Mutations in a minibinder against C-type lectin 1

The target was C-type lectin 1 from Hydrophis hardwickii.

Target sequence: NLYCPFDWLSYNVSCYKLFYSLVTWDQAQRFCVEQQENSQLASIHDVGESVKLSNYISQRWGFFDVWMGLRLSKRNGIWEWSDGSNLTYTSWKEGEPNNLFNMEFCAVLSAGTRYLQWNDKKCTLLHPFLCQFQPRSEANG

Starting binder sequence: MKDITKEDYKYLEPIIDPKFVEEVQKKYHEAKANPSEENKEVKESLKEMLEALYERVEELKKQ

Backbone model:
Amino acid sequence: NLYCPFDWLSYNVSCYKLFYSLVTWDQAQRFCVEQQENSQLASIHDVGESVKLSNYISQRWGFFDVWMGLRLSKRNGIWEWSDGSNLTYTSWKEGEPNNLFNMEFCAVLSAGTRYLQWNDKKCTLLHPFLCQFQPRSEANG
Amino acid sequence: MKDITKEDYKYLEPIIDPKFVEEVQKKYHEAKANPSEENKEVKESLKEMLEALYERVEELKKQ
């Protein structure tokens, strides 16, 4: 069975937790990594995960945008998940992303869409954030 | 723009932690007091958050 720490949301093979500190994207990512081994800002890979997180965040928060683990890579100009997983599912708000200024951009779960759609924001803005990790099961190494 | 007051906190407390509201105000005033190109955008983002909180307080006062 999958075990998440107390007060972390369990879905599929992952555990998630919303944190309310106002921090930059980089600070949020560092916090997630330091808070829980193998934890990072959350990635989202299908509509079921998106809906589950929408309900979770809205029941506990529901007021302001929330950082997730999606960032525009300066290396190749492509949006990438911080955990290295493939970006196949997307849920950008209409007209997003609209970053045309060659600046660092990161993505938030948009409060105005009940966290179902994404918006790009400058990575240096301050937002609460969502951490995710996958607990290790019994493994032969 | 007006600060969120101690009286306002009691209207917000059921839906948002007052410590978070204090954090938004603190960070807004810090960005406002230390102008720079980057802090200008941070300040405006925090101002929008404060305006939303104030508007919510006014709605709740009307029941």

All structures and effects on binding below were computed, not measured, and are presumably reasonable estimates.

1. The starting binder was the first template, and its first mutant carried I to F at position 16, E to I at position 23 and R to K at position 56. Predicted affinity fell sharply. In the template, loop residue I16 lay against target W61, E23 in helix 2 against target L22, and R56 in helix 3 against target F63. The mutant could not be placed reliably on the target, so its contacts were unknown and no single mutation could be blamed. The template was kept.

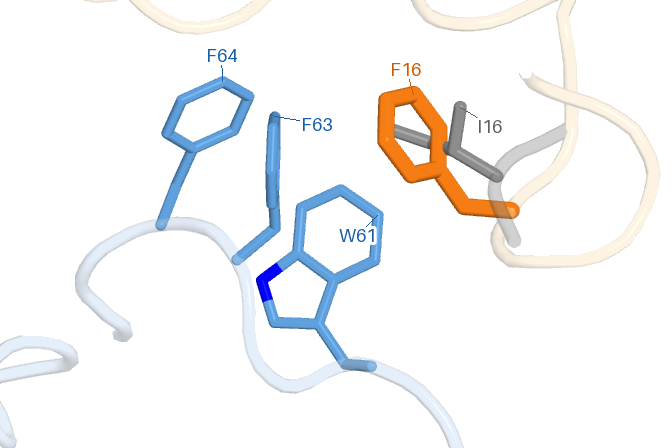
I to F at position 16, overlaid on the template's pose, with the old side chain in gray, the new one in orange and target W61, F63 and F64 in blue. Each close-up shows one of several predicted models, with close polar atoms joined by dashes; the text goes by what most predictions agree on, which may be fewer bonds.

2. Three mutations in helix 3, E to G at position 38, V to E at position 42 and A to Q at position 52, were predicted to destabilize the complex severely. Binder E38 had rested on target T124 and V42 on target L125 and L126, while A52 only grazed target F63 and F64. No dependable binding mode emerged, and the mutant was dropped. A carboxylate facing two leucines was plausibly unfavorable, and glycine may have loosened the helix.

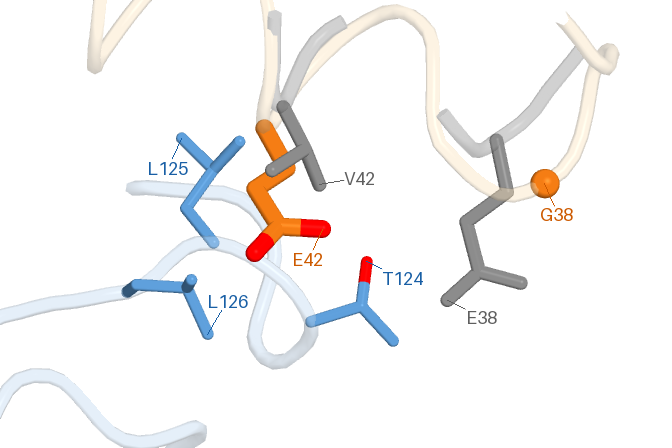
V to E at position 42 and E to G at position 38, overlaid on the template's pose near target T124, L125 and L126.

3. With S to L at position 45 and M to Y at position 49, the modelled interaction got much weaker. In helix 3 of the template, S45 had just reached target L125, and M49 had packed against target L22 and F64. A rigid tyrosine ring might not fit where flexible methionine did, but the mutant's placement was too uncertain to tell. Neither mutation was retained.

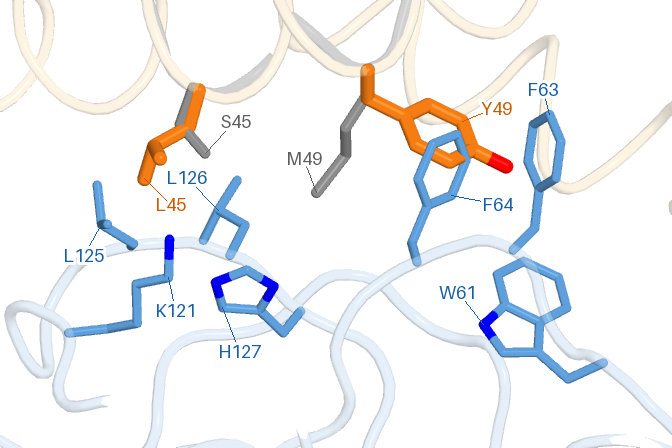
M to Y at position 49 and S to L at position 45, overlaid on the template's pose, with target residues including F64, L125 and H127.

4. This mutant combined F to M at position 20, E to I at position 23 and E to S at position 38. Its predicted affinity was far below the template's, and it was discarded. Binder F20 in helix 2 had sat among target Y20, L22, W61 and F64, while E23 touched target L22 and E38 target T124. Removing a phenyl ring from that largely aromatic cluster was a plausible cause, though there was no trustworthy complex in which to check.

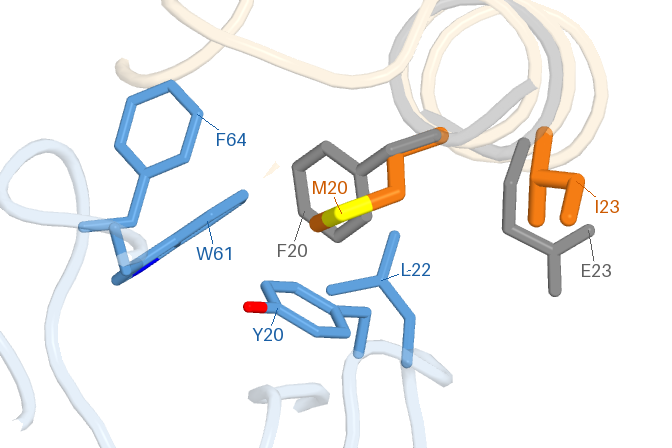
F to M at position 20 and E to I at position 23, overlaid on the template's pose beside target Y20, L22, W61 and F64.

5. Predicted affinity fell steeply with F to V at position 20, E to Q at position 41 and R to Y at position 56. The mutant's orientation on the target was unresolved, and the template stayed. Valine was probably too short to span the target cluster around binder F20, and neutral glutamine could not keep the salt bridge from E41 in helix 3 to target K122. The effect of replacing R56, which had touched target F63, could not be separated out.

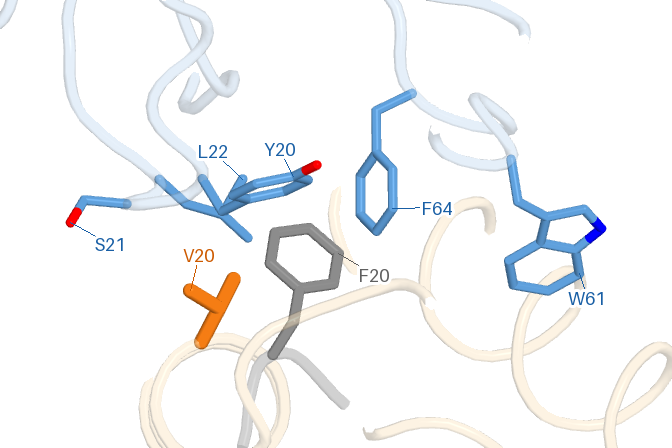
F to V at position 20, with target Y20, S21, L22, W61 and F64.

6. The mutations E to D at position 38, V to I at position 42 and R to V at position 56 were predicted to destabilize the complex greatly. The original residues had met target T124, the L125 and L126 pair, and F63, respectively, and the mutant yielded no credible arrangement. Aspartate and valine are shorter than the residues they replaced and less favorable in helices, so helix 3 may have lost reach or stability. The template was unchanged.

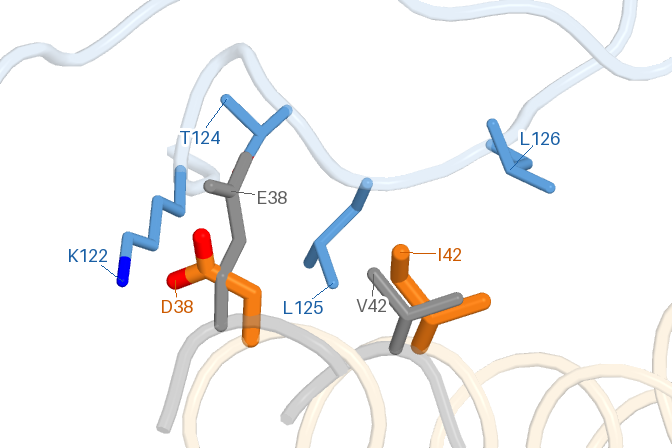
V to I at position 42 and E to D at position 38, with target K122, T124, L125 and L126.

7. With V to L at position 24, V to I at position 42 and R to K at position 56, the modelled interaction got stronger. Binder L24 in helix 2 kept the contact with target L22, and K56 that with target F63. I42 packed against target L126 alone, where valine had also met L125. Elsewhere, binder K27 gained a hydrogen bond to the backbone of target L22, and binder L46 settled against target L126. The larger aliphatic side chains may have improved how the helices sat, although no mutation was isolated. The mutations at 42 and 56 had each appeared in a rejected mutant, showing that a losing combination can contain acceptable changes. This mutant became the template.

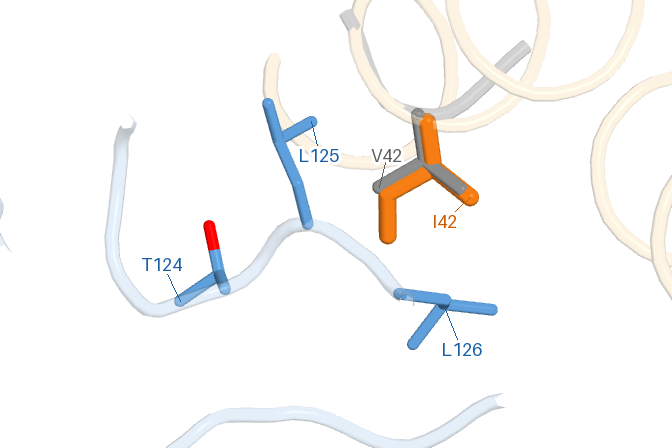
V to I at position 42, with target T124, L125 and L126.

8. The next mutant had E to Y at position 23 and E to D at position 41, and predicted affinity fell heavily. In the template, E23 touched target S21 and L22 and hydrogen-bonded to the L22 backbone, while E41 paired with target K122. Tyrosine may have disrupted the hydrogen bond, and aspartate, though still negative, may have been too short for the salt bridge. The mutant had no reliable placement and was set aside.

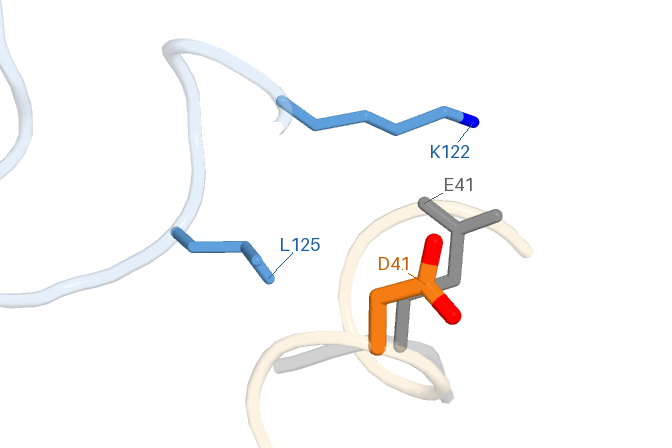
E to D at position 41, overlaid on the template's pose next to target K122 and L125.

9. Together, I to L at position 15 and K to Y at position 27 made the modelled interaction far weaker. Binder I15, in the loop, had leaned on target F63. K27 in helix 2 had both hydrogen-bonded to the backbone of target L22 and packed against target L126, a double role suited to a flexible chain ending in an amine. Tyrosine perhaps could not do both, but the new contacts could not be established. The template was retained.

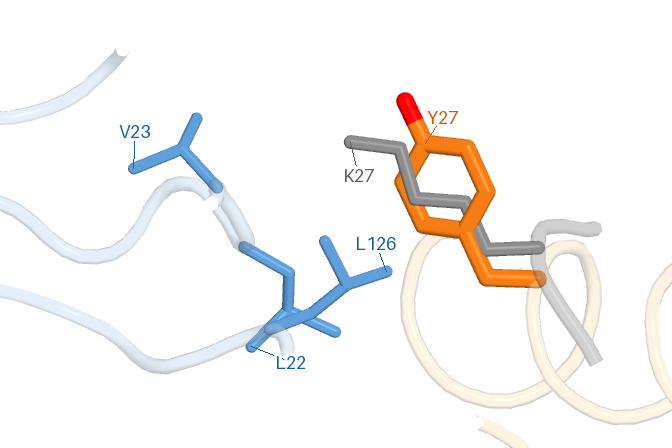
K to Y at position 27, with target L22, V23 and L126.

10. Changing K to W at position 27 and A to I at position 52 was predicted to destabilize the complex strongly. Binder A52 had made only glancing contact with target F64, whereas K27 had linked target L22 and L126. A bulky indole in place of that lysine seemed the likelier problem, although the mutant gave no convincing complex to inspect. It was not carried forward.

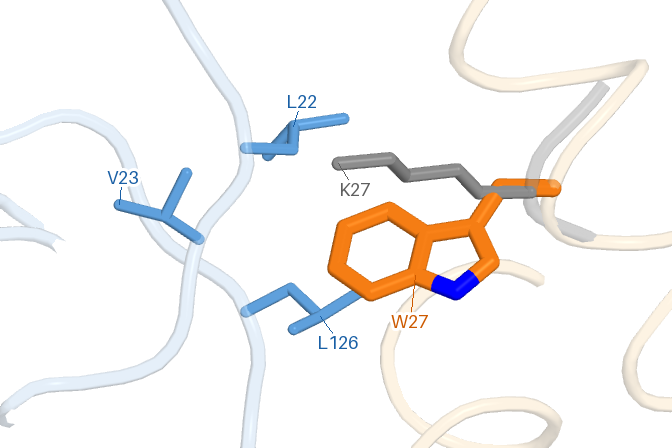
K to W at position 27, overlaid on the template's pose near target L22, V23 and L126.

11. For L to F at position 24 with E to I at position 41, predicted affinity fell a long way. Binder L24 had lain against target L22, in a space that accepted valine or leucine but might not take a ring. Isoleucine at 41 removed the charge that had paired with target K122. Either could have mattered, and the mutant's position on the target remained uncertain. The template stood.

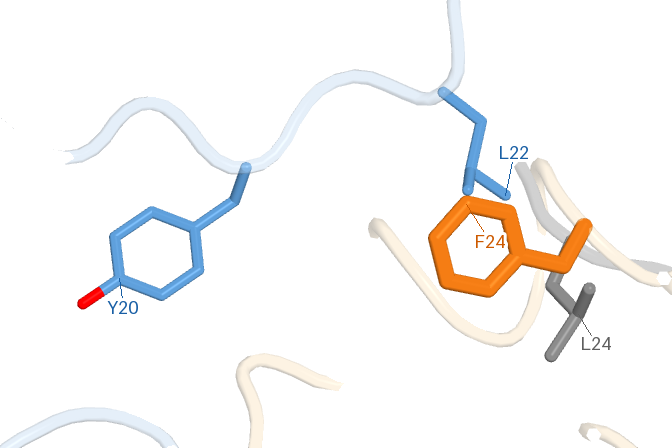
L to F at position 24, overlaid on the template's pose beside target Y20 and L22.

12. The modelled interaction got much weaker with K to R at position 27, I to E at position 42 and K to S at position 56. No clear binding mode was found, and the mutant was rejected. As in mutant 2, glutamate at 42 put a charge where a hydrophobic side chain had met target L126. Serine probably lacked the length to reach target F63, and arginine's broader tip may not have reproduced lysine's bond to the target L22 backbone.

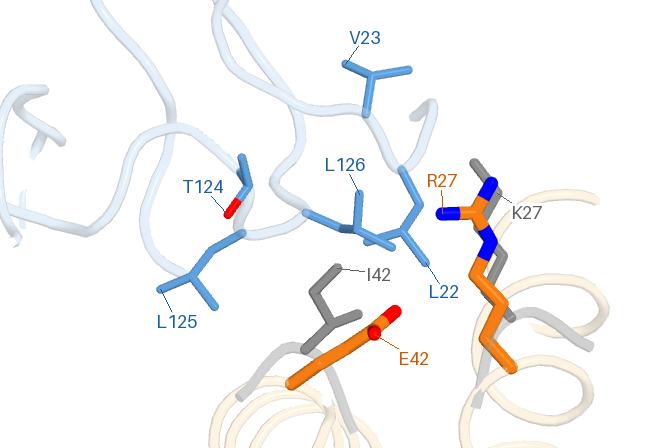
K to R at position 27 and I to E at position 42, with target L22, V23, T124, L125 and L126.

13. Changing D to P at position 17 and A to I at position 52 was predicted to stabilize the complex. In the binder's loop, D17 had made no consistent contact, whereas P17 packed against target Y20 and W61. In helix 3, I52 rested on target F64, which alanine had only brushed. Both mutations put nonpolar surface against aromatic rings, and proline may also have stiffened the loop, but their shares of the gain were unknown. Since I52 was accepted here, tryptophan at 27 looked more likely to have caused the loss in mutant 10. Both mutations entered the template.

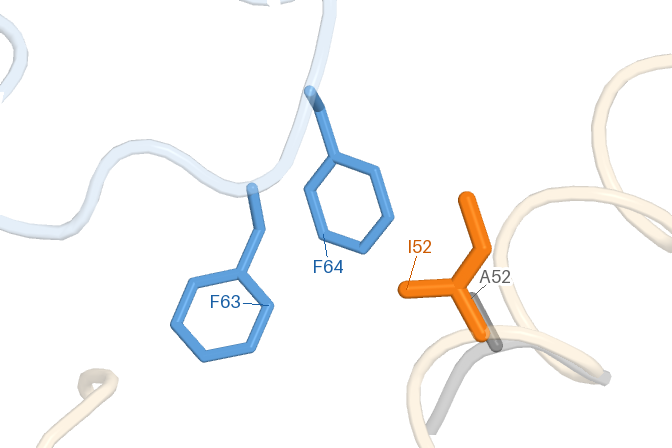
A to I at position 52, with target F63 and F64.

14. Predicted affinity fell with H to D at position 29 and S to L at position 45. Position 29 in helix 2 had no lasting target contact before or after. Binder S45 had skimmed target L125 and H127, and L45 packed against both and against L126. However, binder K27 and L46 lost their contacts with target L126, and E38 lost target T124. The leucine seemed to make its contacts at its neighbors' expense. The template was kept.

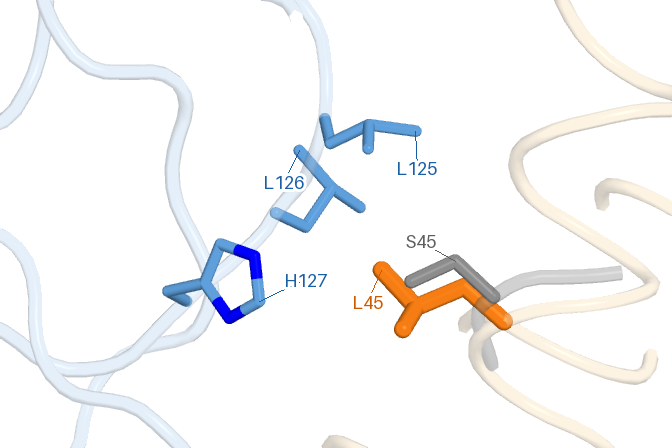
S to L at position 45, with target L125, L126 and H127.

15. Pairing I to Y at position 15 with S to L at position 45 weakened the modelled interaction. Binder Y15 gave up isoleucine's packing against target F63 and only grazed target R60. L45 again met target L125, L126 and H127, and the same contacts of binder K27, E38 and L46 disappeared, which pointed to leucine as the cause of that rearrangement. A new hydrogen bond from binder E23 to target S21 evidently did not compensate, and the mutant was dropped.

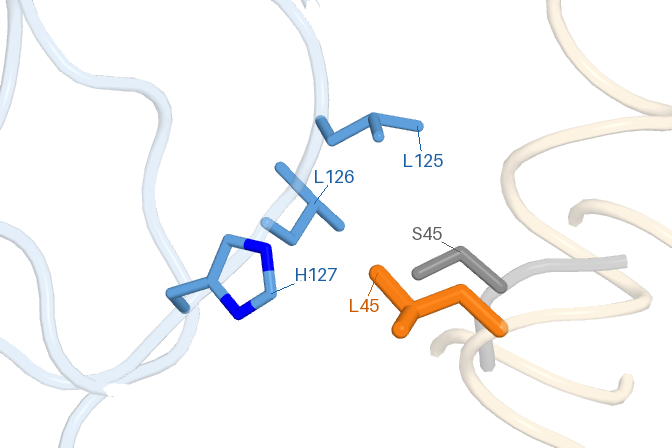
S to L at position 45 in this mutant, beside target L125, L126 and H127.

16. The mutations I to V at position 42 and L to I at position 46 were predicted to destabilize the complex severely. Binder V42 still packed against target L126, but I46 hardly reached it. Binder K27 also lost its hydrogen bond to target L22, and M49 its contact with the same residue. Valine at 42 had served in the starting binder, so suspicion fell more on position 46, where branching nearer the backbone may have changed how helix 3 sat. Neither mutation was adopted.

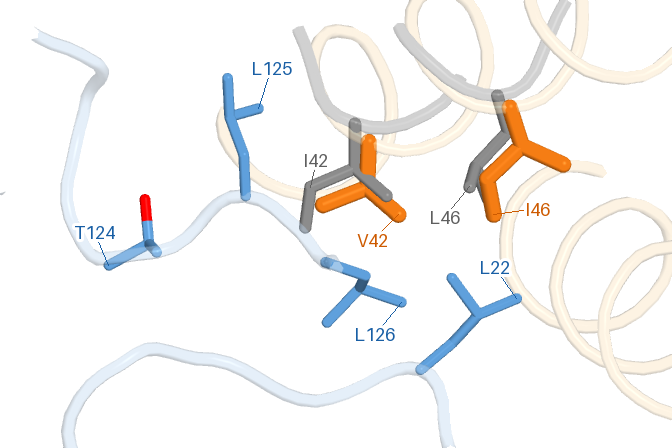
I to V at position 42 and L to I at position 46, with target L22, T124, L125 and L126.

17. With E to D at position 23 and L to I at position 46, predicted affinity fell sharply. The shorter binder D23 only brushed target L22, losing the backbone hydrogen bond and the contact with target S21. Once more, I46 scarcely touched target L126 and binder M49 came away from target L22. The repetition suggested that leucine's shape mattered at 46, though that mutation was never tested alone. The template stayed.

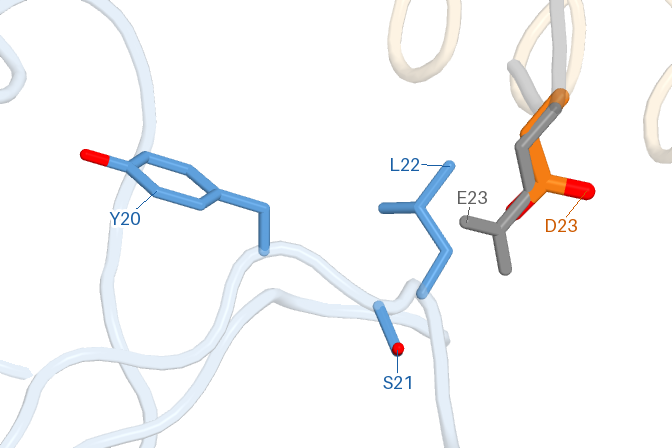
E to D at position 23, with target Y20, S21 and L22.

The best design was mutant 13, with a confidently modelled interface and a predicted affinity far above that of the start. It carried D to P at position 17, V to L at position 24, V to I at position 42, A to I at position 52 and R to K at position 56.

Final binder sequence: MKDITKEDYKYLEPIIPPKFVEELQKKYHEAKANPSEENKEIKESLKEMLEILYEKVEELKKQ

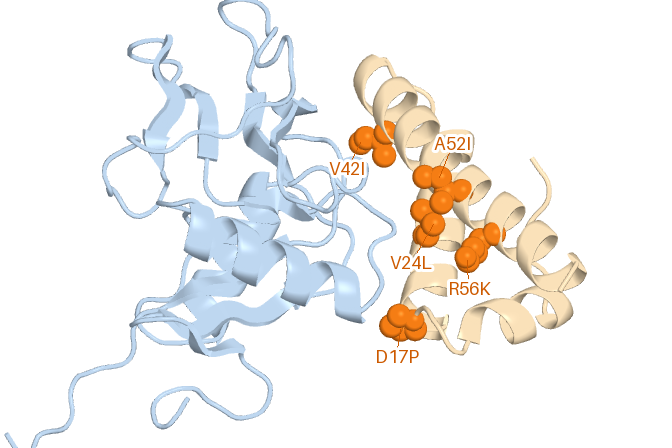
The whole final complex, with the target in pale blue, the binder in pale orange and the side chains that differ from the start as orange spheres.

The predictions favored a binder that covered the target's hydrophobic loop residues with closely fitting nonpolar side chains. Binder F20 sat among target Y20, L22, W61 and F64, with L24 and flexible M49 also on L22. In the binder's loop, I15 met target F63, while I16 and P17 met target W61. From helix 3, M49, I52 and L53 covered target F64, the long chain of K56 lay on target F63, and I42 and L46 packed against target L126.

The favored polar residues had long side chains: binder E23 and K27 for hydrogen bonds to the target L22 backbone, E41 for the salt bridge with target K122, and E38 against target T124.

The predictions disfavored mutants with smaller residues at binder position 20, aromatics at 15, 16, 24, 27 or 49, glutamate at 42, or replacements for E23, K27, E38 and E41. They also argued against leucine at 45, which added contacts while others were lost, and against even the conservative isoleucine at 46. Every mutant combined several mutations, so these preferences for single positions remain inferences.